The antibody covered a largely helical face of ICEBs1 excisionase, where lysine and arginine mix with aromatic and aliphatic side chains, along with parts of the nearby loops. All structures and binding changes here were predicted by computation, and none was observed experimentally.

Target: MKSNYMMGAEDVANELGISKGHAYKVIRQLNEELEKSGFIIVVGKVPRAFWEKKFYGYQTVQTA

Starting Fv: VH: EVQLQQFGAELVKPGASVKISCKASGYTFTRYQIDWVKQSHGKSLEWIGDIYPLDGETVYNQKFKGKATLTVDKSSSTAYMELRSLTSEDTAIYYCARGTLLSSDHWGQGTSVTVSS VL: DIVMTQSPSSLSVSAGEKVTMSCKSSQSIFDSRLNENYLAWYQQKPGQPPKLLISGASTRASGVPDRFTGSGSGTDFTLTISSVQAEDLAVYYCQNSYDGRVTFGAGTKLELK

Structure prediction before any mutation:
Amino acid sequence: MKSNYMMGAEDVANELGISKGHAYKVIRQLNEELEKSGFIIVVGKVPRAFWEKKFYGYQTVQTA
Amino acid sequence: EVQLQQFGAELVKPGASVKISCKASGYTFTRYQIDWVKQSHGKSLEWIGDIYPLDGETVYNQKFKGKATLTVDKSSSTAYMELRSLTSEDTAIYYCARGTLLSSDHWGQGTSVTVSS
Amino acid sequence: DIVMTQSPSSLSVSAGEKVTMSCKSSQSIFDSRLNENYLAWYQQKPGQPPKLLISGASTRASGVPDRFTGSGSGTDFTLTISSVQAEDLAVYYCQNSYDGRVTFGAGTKLELK
């Protein structure tokens, strides 16, 4: 399987054990932080590298 | 500035349906969910559900399944709620609001729906 | 559904007084993975829509005066107004949004003497 550089709502939902609707809200909040830091974002998706930094030490990293 | 525009009043007969609108401006419509909230006179707020304009994903409060239908029109940046089989218990003010993870940060002025024989 | 219980149902105070009001959830609404409480506070003045005051239990929304403070975590939350102003006459609602499902408290009505 290829690594996915971008996480979508299904990926976030699976990682956190939450609904797809809830996952979209998490993604949007993470992207607000990225945008404030000067990064260009993709609506409805979040970079896996950023996800891993935010959740490092609290969750097992998974490849998609 | 972020705005959610609602129209002020609908007078409808029992058994009919009504479709109310919420026009968004001042932000990218597909970035935020739209929540819908009911407030009966002198009562608390009840969440009806939300819709994510990006892909049309909806989440409904179980109490409102079969009563409310949420849709969006991305080309006009407008969210809609249809209420069906209206009764006097549906008489209320209905708000749309821009949903975030932790809150609803901007609210429309509300649409008053009155169901009267 | 998570039940949000607000107390008291109403308060009557003089301008300049400190006010506290309580919101309790029927189960914890703290998410340790995100380090977030799914709790918001709203002010609703007569004839107006609700206005966001506080998100994440303690973060003031833009333009909200410093006299409004949110605190608490898990199941017990408090909204404090350090020096009540005449324009603070309103009903205050807490909101839970745990797991993307929203419930509101019944409100605390603030009246000025």

Numbering is sequential along each chain. Antibody residues are marked heavy-chain or light-chain, and unmarked residues belong to the target.

## Mutant 1

Heavy-chain D50Q replaced a CDR-H2 aspartate that formed a salt bridge with K25. The mutant underperformed the starting design in silico and was dropped. Glutamine hardly reached K25, and although contacts shifted elsewhere too, losing the charge pair was the likely cost.

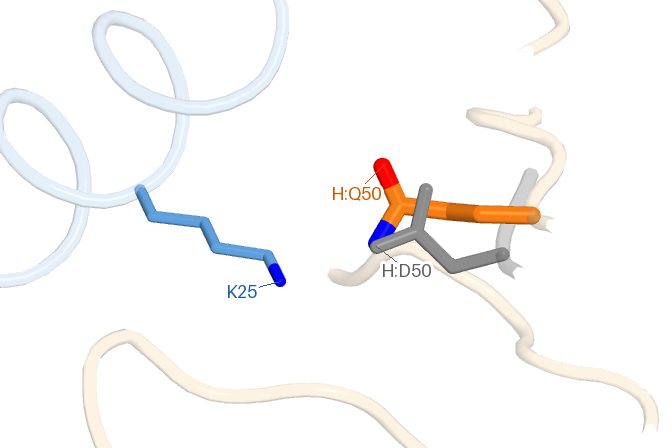
Heavy-chain D50Q beside K25, with the old side chain gray, the new one orange and target residues blue. These views use one predicted model apiece and draw its polar contacts as dashes; some don't hold up in repeat predictions, and the text doesn't count them.

## Mutant 2

Heavy-chain E57H changed a CDR-H2 glutamate that only grazed K20. It ranked higher and became the running best. Histidine packed against K20 and Y24, suggesting that a ring used this spot better than a loosely engaged acid.

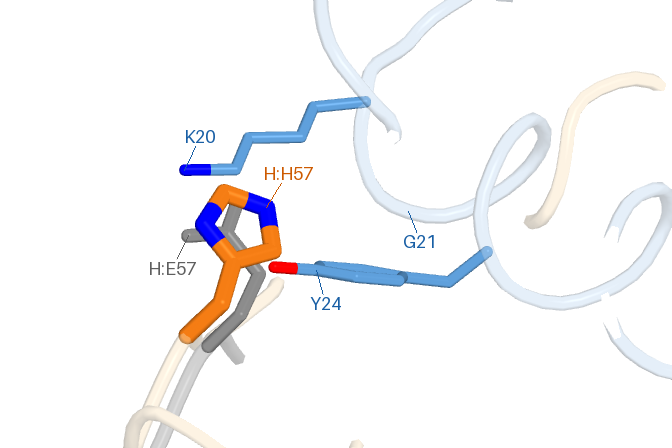
Heavy-chain E57H with K20, G21 and Y24.

## Mutant 3

Heavy-chain Y52N/L101V altered a tyrosine lying against Y24 and a CDR-H3 leucine resting on K25 and Q29. The pair ranked far lower and was discarded. No reliable binding pose emerged. Both swaps shrank packing side chains, but their effects could not be separated.

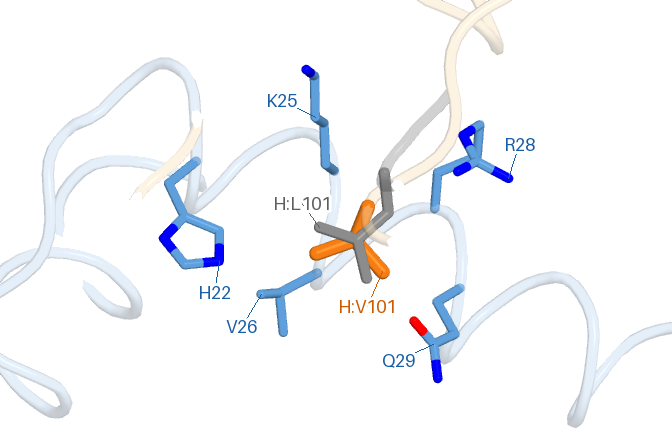
Heavy-chain L101V with H22, K25, V26, R28 and Q29.

## Mutant 4

Light-chain G100D added a side chain where a CDR-L3 glycine skimmed H22 and K25. Predicted to bind more tightly, it became the running best. The aspartate only brushed S19, G21 and H22, so the contacts did not explain the gain.

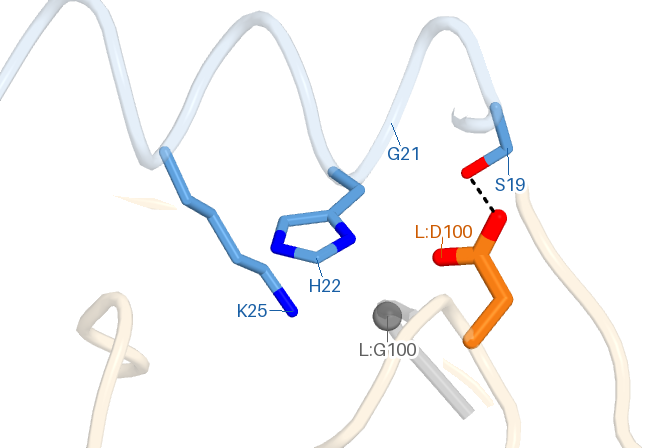
Light-chain G100D with S19, G21, H22 and K25.

## Mutant 5

Heavy-chain L54G removed the CDR-H2 side chain that packed against V43. This mutant was predicted to bind far more weakly and was dropped. Glycine made no lasting contact, and heavy-chain R31 and Y32 also lost packing on V43 and R28, respectively. The leucine probably supported that whole hydrophobic edge.

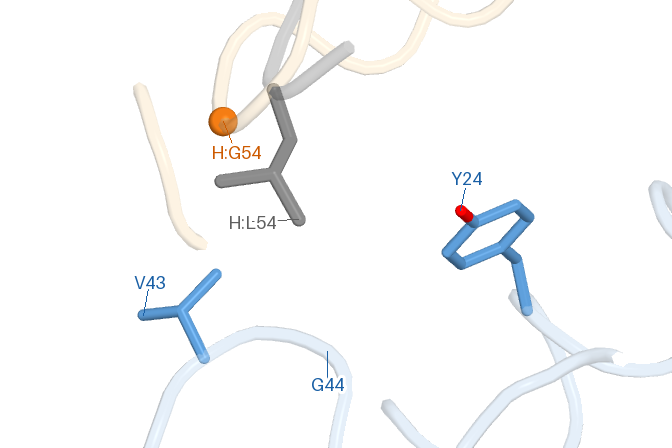
Heavy-chain L54G with Y24, V43 and G44.

## Mutant 6

Light-chain L34M exchanged a CDR-L1 leucine nestled against V26 and F55. The ranking was essentially unchanged, so leucine stayed. Methionine covered the same residues, suggesting that either flexible hydrophobic side chain could serve.

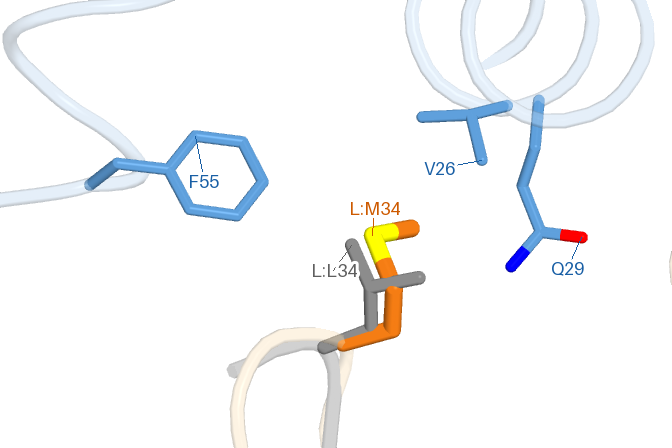
Light-chain L34M with V26, Q29 and F55.

## Mutant 7

Heavy-chain T30I was paired with light-chain Y98W. The threonine had little contact with V43, and the tyrosine had no consistent target partner. Together the swaps outperformed the running best in silico, and both were kept. Isoleucine remained marginal, while tryptophan packed against H22. That ring contact was a plausible contributor, though neither swap was tested alone.

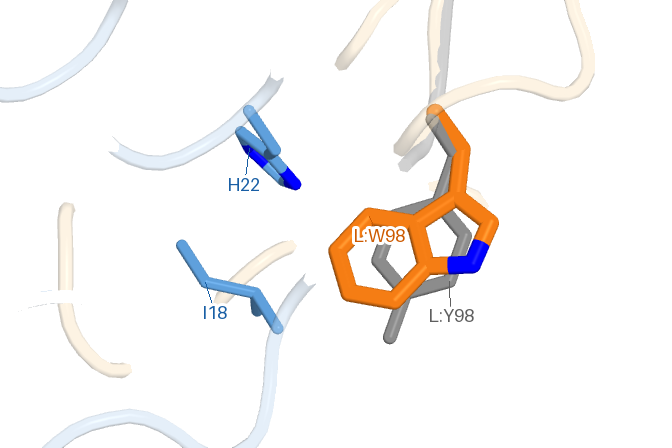
Light-chain Y98W with I18 and H22.

## Mutant 8

Light-chain E36K reversed the charge of a CDR-L1 residue that hydrogen-bonded to Q29. It ranked about level with the running best and was not adopted. Lysine scarcely met Q29, and light-chain D99 stopped packing on H22, so those contacts seemed dispensable here.

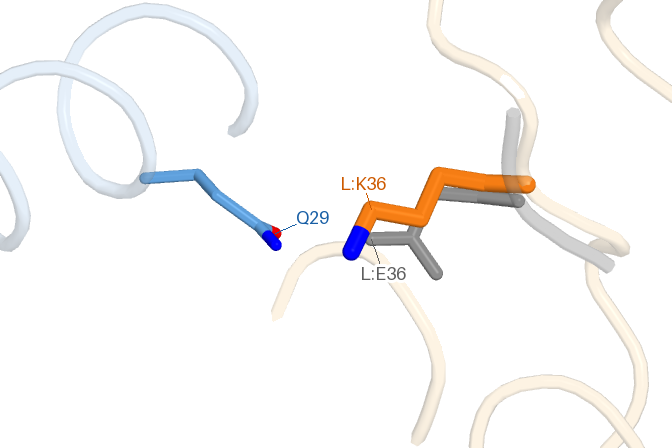
Light-chain E36K beside Q29.

## Mutant 9

Heavy-chain Q33F was combined with light-chain E36K. The CDR-H1 glutamine had packed on K25 and hydrogen-bonded to R28, while the glutamate bonded to Q29. Predicted binding hardly moved, and neither swap was kept. Phenylalanine spread across G21, Y24 and K25, but lysine again made little contact and heavy-chain H57 lost its packing on Y24. Gains and losses may have cancelled.

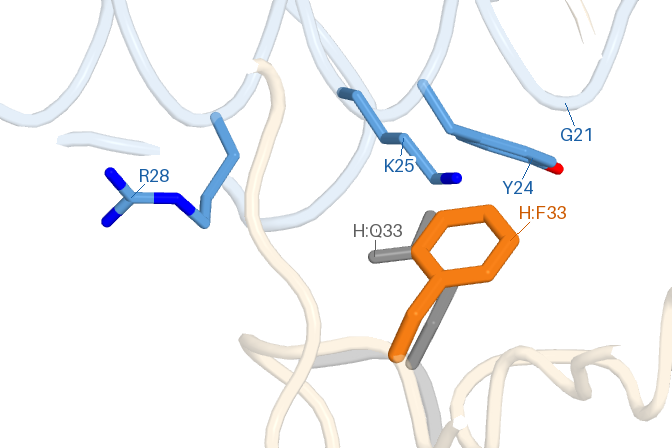
Heavy-chain Q33F with G21, Y24, K25 and R28.

## Mutant 10

Heavy-chain Y32E replaced a CDR-H1 tyrosine that lay against R28 and hydrogen-bonded to target E32. It ranked lower, so tyrosine stayed. The glutamate still packed on R28 and formed a salt bridge with it, but lost the bond to target E32. An exposed charge pair may have been worth less than a ring against arginine, especially with a target acid nearby.

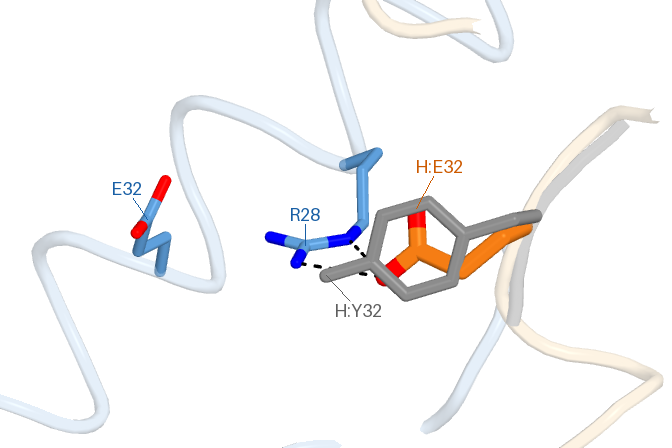
Heavy-chain Y32E with target R28 and E32.

## Mutant 11

Heavy-chain L101P changed the leucine spanning K25, V26 and Q29. The mutant underperformed by a wide margin in silico and was rejected. Proline packed on K25, R28 and Q29 but no longer on V26. Its shorter reach and constrained backbone probably fitted this helix surface poorly.

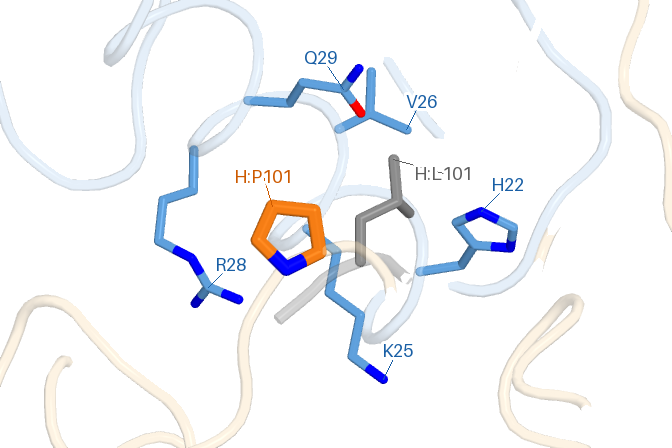
Heavy-chain L101P with H22, K25, V26, R28 and Q29.

## Mutant 12

Heavy-chain H57R/L101V changed the histidine on K20 and Y24 along with the leucine on K25, V26 and Q29. It ranked far below the running best, which was retained. The complex could not be modelled with confidence. Valine recurred from mutant 3, hinting that leucine's length mattered, but an arginine near K20 could also have hurt.

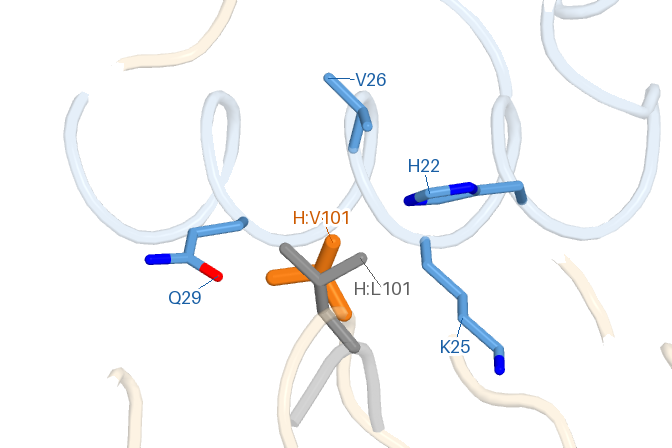
Heavy-chain L101V with H22, K25, V26 and Q29.

## Mutant 13

Light-chain D100H replaced the aspartate, which by then hydrogen-bonded to S19. The two versions ranked about equally, and aspartate stayed. Histidine kept that bond and packed on S19, while light-chain D99 lost a hydrogen bond to H22. Negative charge therefore seemed unnecessary at light-chain position 100.

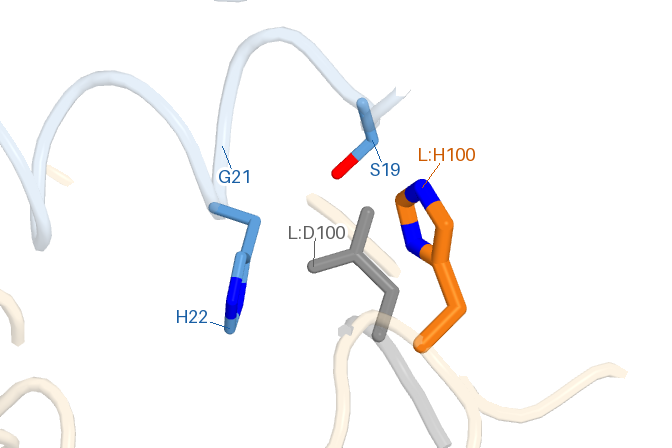
Light-chain D100H with S19, G21 and H22.

## Mutant 14

Heavy-chain Y52W enlarged the aromatic residue resting on Y24. It was predicted to bind more weakly and was set aside. Tryptophan still met Y24, but heavy-chain H57 no longer did, so the larger ring may have crowded its neighbour.

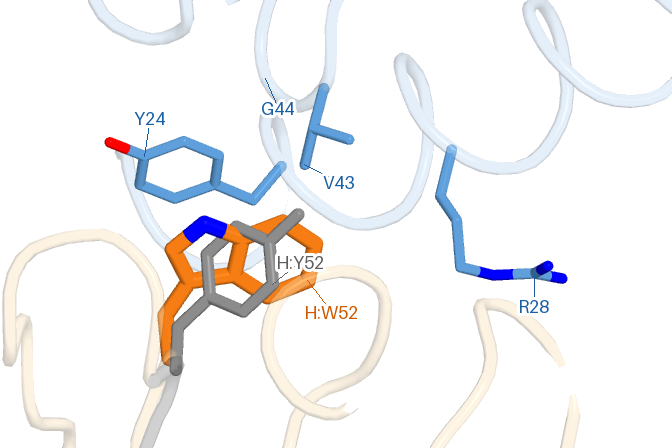
Heavy-chain Y52W with Y24, R28, V43 and G44.

## Mutant 15

Heavy-chain Y32E was joined by light-chain E36H, altering the tyrosine that contacted target R28 and E32 and the glutamate bonded to Q29. The combination ranked far lower and was dropped. The new glutamate again paired with R28, while histidine hardly reached Q29. The fall exceeded that of mutant 10, suggesting an added cost from histidine. The lost Q29 bond did not explain it, since lysine had been tolerated there.

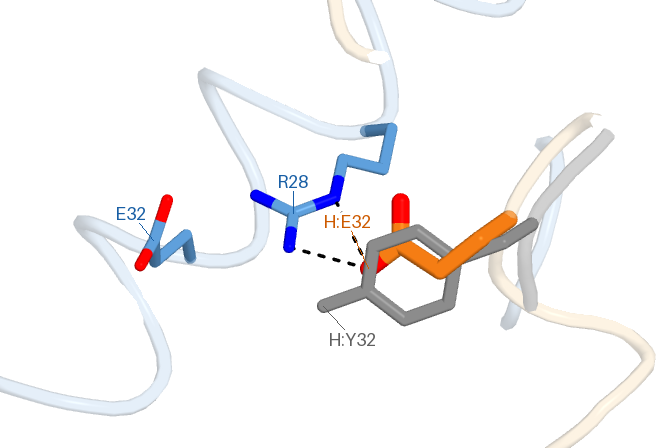
Heavy-chain Y32E with target R28 and E32.

## Mutant 16

Heavy-chain Q33F came with light-chain V102L. The glutamine had contacted K25 and R28, whereas the CDR-L3 valine had no stable target contact. This pair outperformed the running best in silico and took its place. Phenylalanine covered G21, Y24 and K25, and leucine lightly touched K25. Heavy-chain I30 now packed on V43, heavy-chain Y32 moved its hydrogen bond from target E32 to R28, and the light-chain D99 backbone bonded to S19. Given the level result of mutant 9, the benefit may have depended on the pairing.

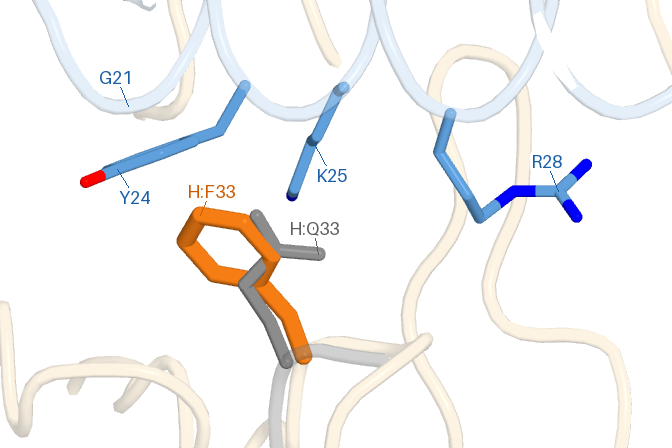
Heavy-chain Q33F with G21, Y24, K25 and R28.

## Mutant 17

Heavy-chain Y32S/F33Y changed adjacent rings, the first on R28 and the second across G21, Y24 and K25. The mutant was predicted to bind far more weakly and was discarded. Serine still bonded to and packed on R28, but the new tyrosine lost Y24, and light-chain D99 lost contacts with S19. Heavy-chain R98 also sat close to R28, so charge repulsion may have added to the poorer packing.

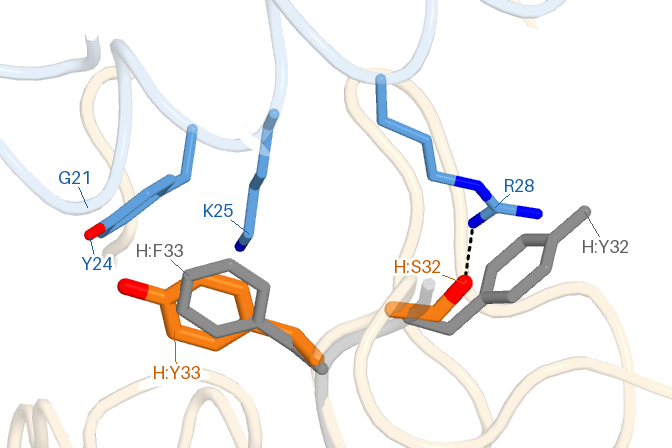
Heavy-chain Y32S/F33Y with G21, Y24, K25 and R28.

## Mutant 18

Heavy-chain F33Y/Y52G altered the phenylalanine on G21, Y24 and K25 and the tyrosine on Y24. It ranked lower and was not carried forward. The new tyrosine kept phenylalanine's partners, but glycine made no consistent contact and heavy-chain H57 slipped off Y24. Thinner coverage of Y24 was a likely cause, though neither swap was isolated.

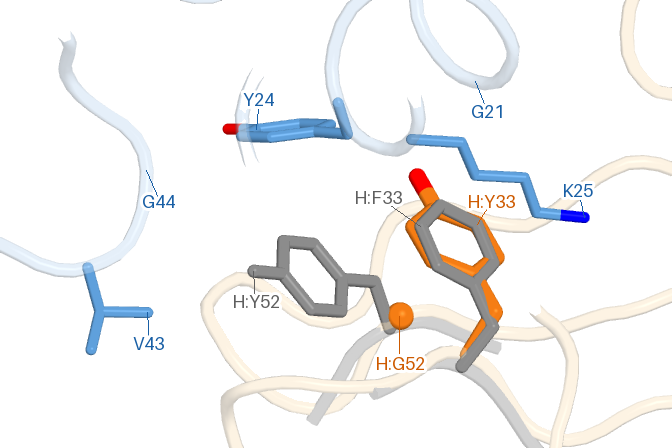
Heavy-chain F33Y/Y52G with G21, Y24, K25, V43 and G44.

## The resulting design

Mutant 16 was the overall best, carrying heavy-chain T30I/Q33F/E57H and light-chain Y98W/G100D/V102L. It ranked far higher than the starting design, with a confidently predicted interface.

Final Fv: VH: EVQLQQFGAELVKPGASVKISCKASGYTFIRYFIDWVKQSHGKSLEWIGDIYPLDGHTVYNQKFKGKATLTVDKSSSTAYMELRSLTSEDTAIYYCARGTLLSSDHWGQGTSVTVSS VL: DIVMTQSPSSLSVSAGEKVTMSCKSSQSIFDSRLNENYLAWYQQKPGQPPKLLISGASTRASGVPDRFTGSGSGTDFTLTISSVQAEDLAVYYCQNSWDDRLTFGAGTKLELK

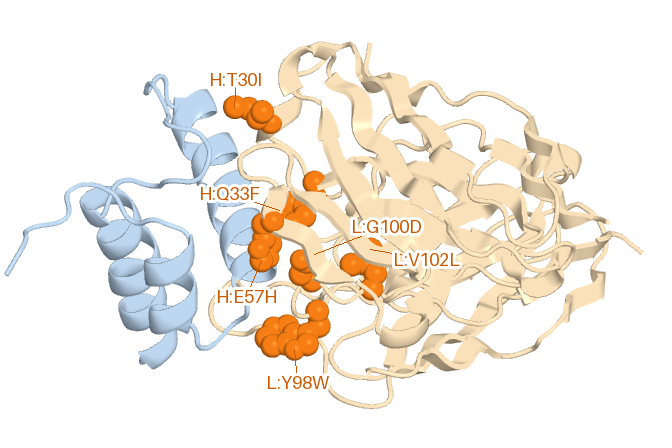
The final complex, with the target pale blue, the antibody pale orange and side chains that differ from the start as orange spheres.

The predictions favored close packing along the helix running from K20 to Q29. Around Y24, that meant rings of the right size: heavy-chain Y52 and H57, joined by F33 when paired with light-chain V102L. R28 was best served by heavy-chain Y32, and H22 met light-chain Y38 and W98. Leucine was favored at heavy-chain 101, across K25, V26 and Q29, and at heavy-chain 54, against V43. Light-chain 34, near F55, accepted leucine or methionine.

Acids complemented the target's lysines, with the clearest support for heavy-chain D50 against K25. Light-chain D100 also paired with K25 in the final model, although histidine had done as well earlier. The salt bridges from heavy-chain D55 to K20 and heavy-chain R31 to E35 were present at both start and finish but went untested.

The predictions argued against shortening either heavy-chain leucine, neutralizing heavy-chain D50, resizing heavy-chain Y52, or giving up the heavy-chain Y32 ring, even in exchange for a salt bridge.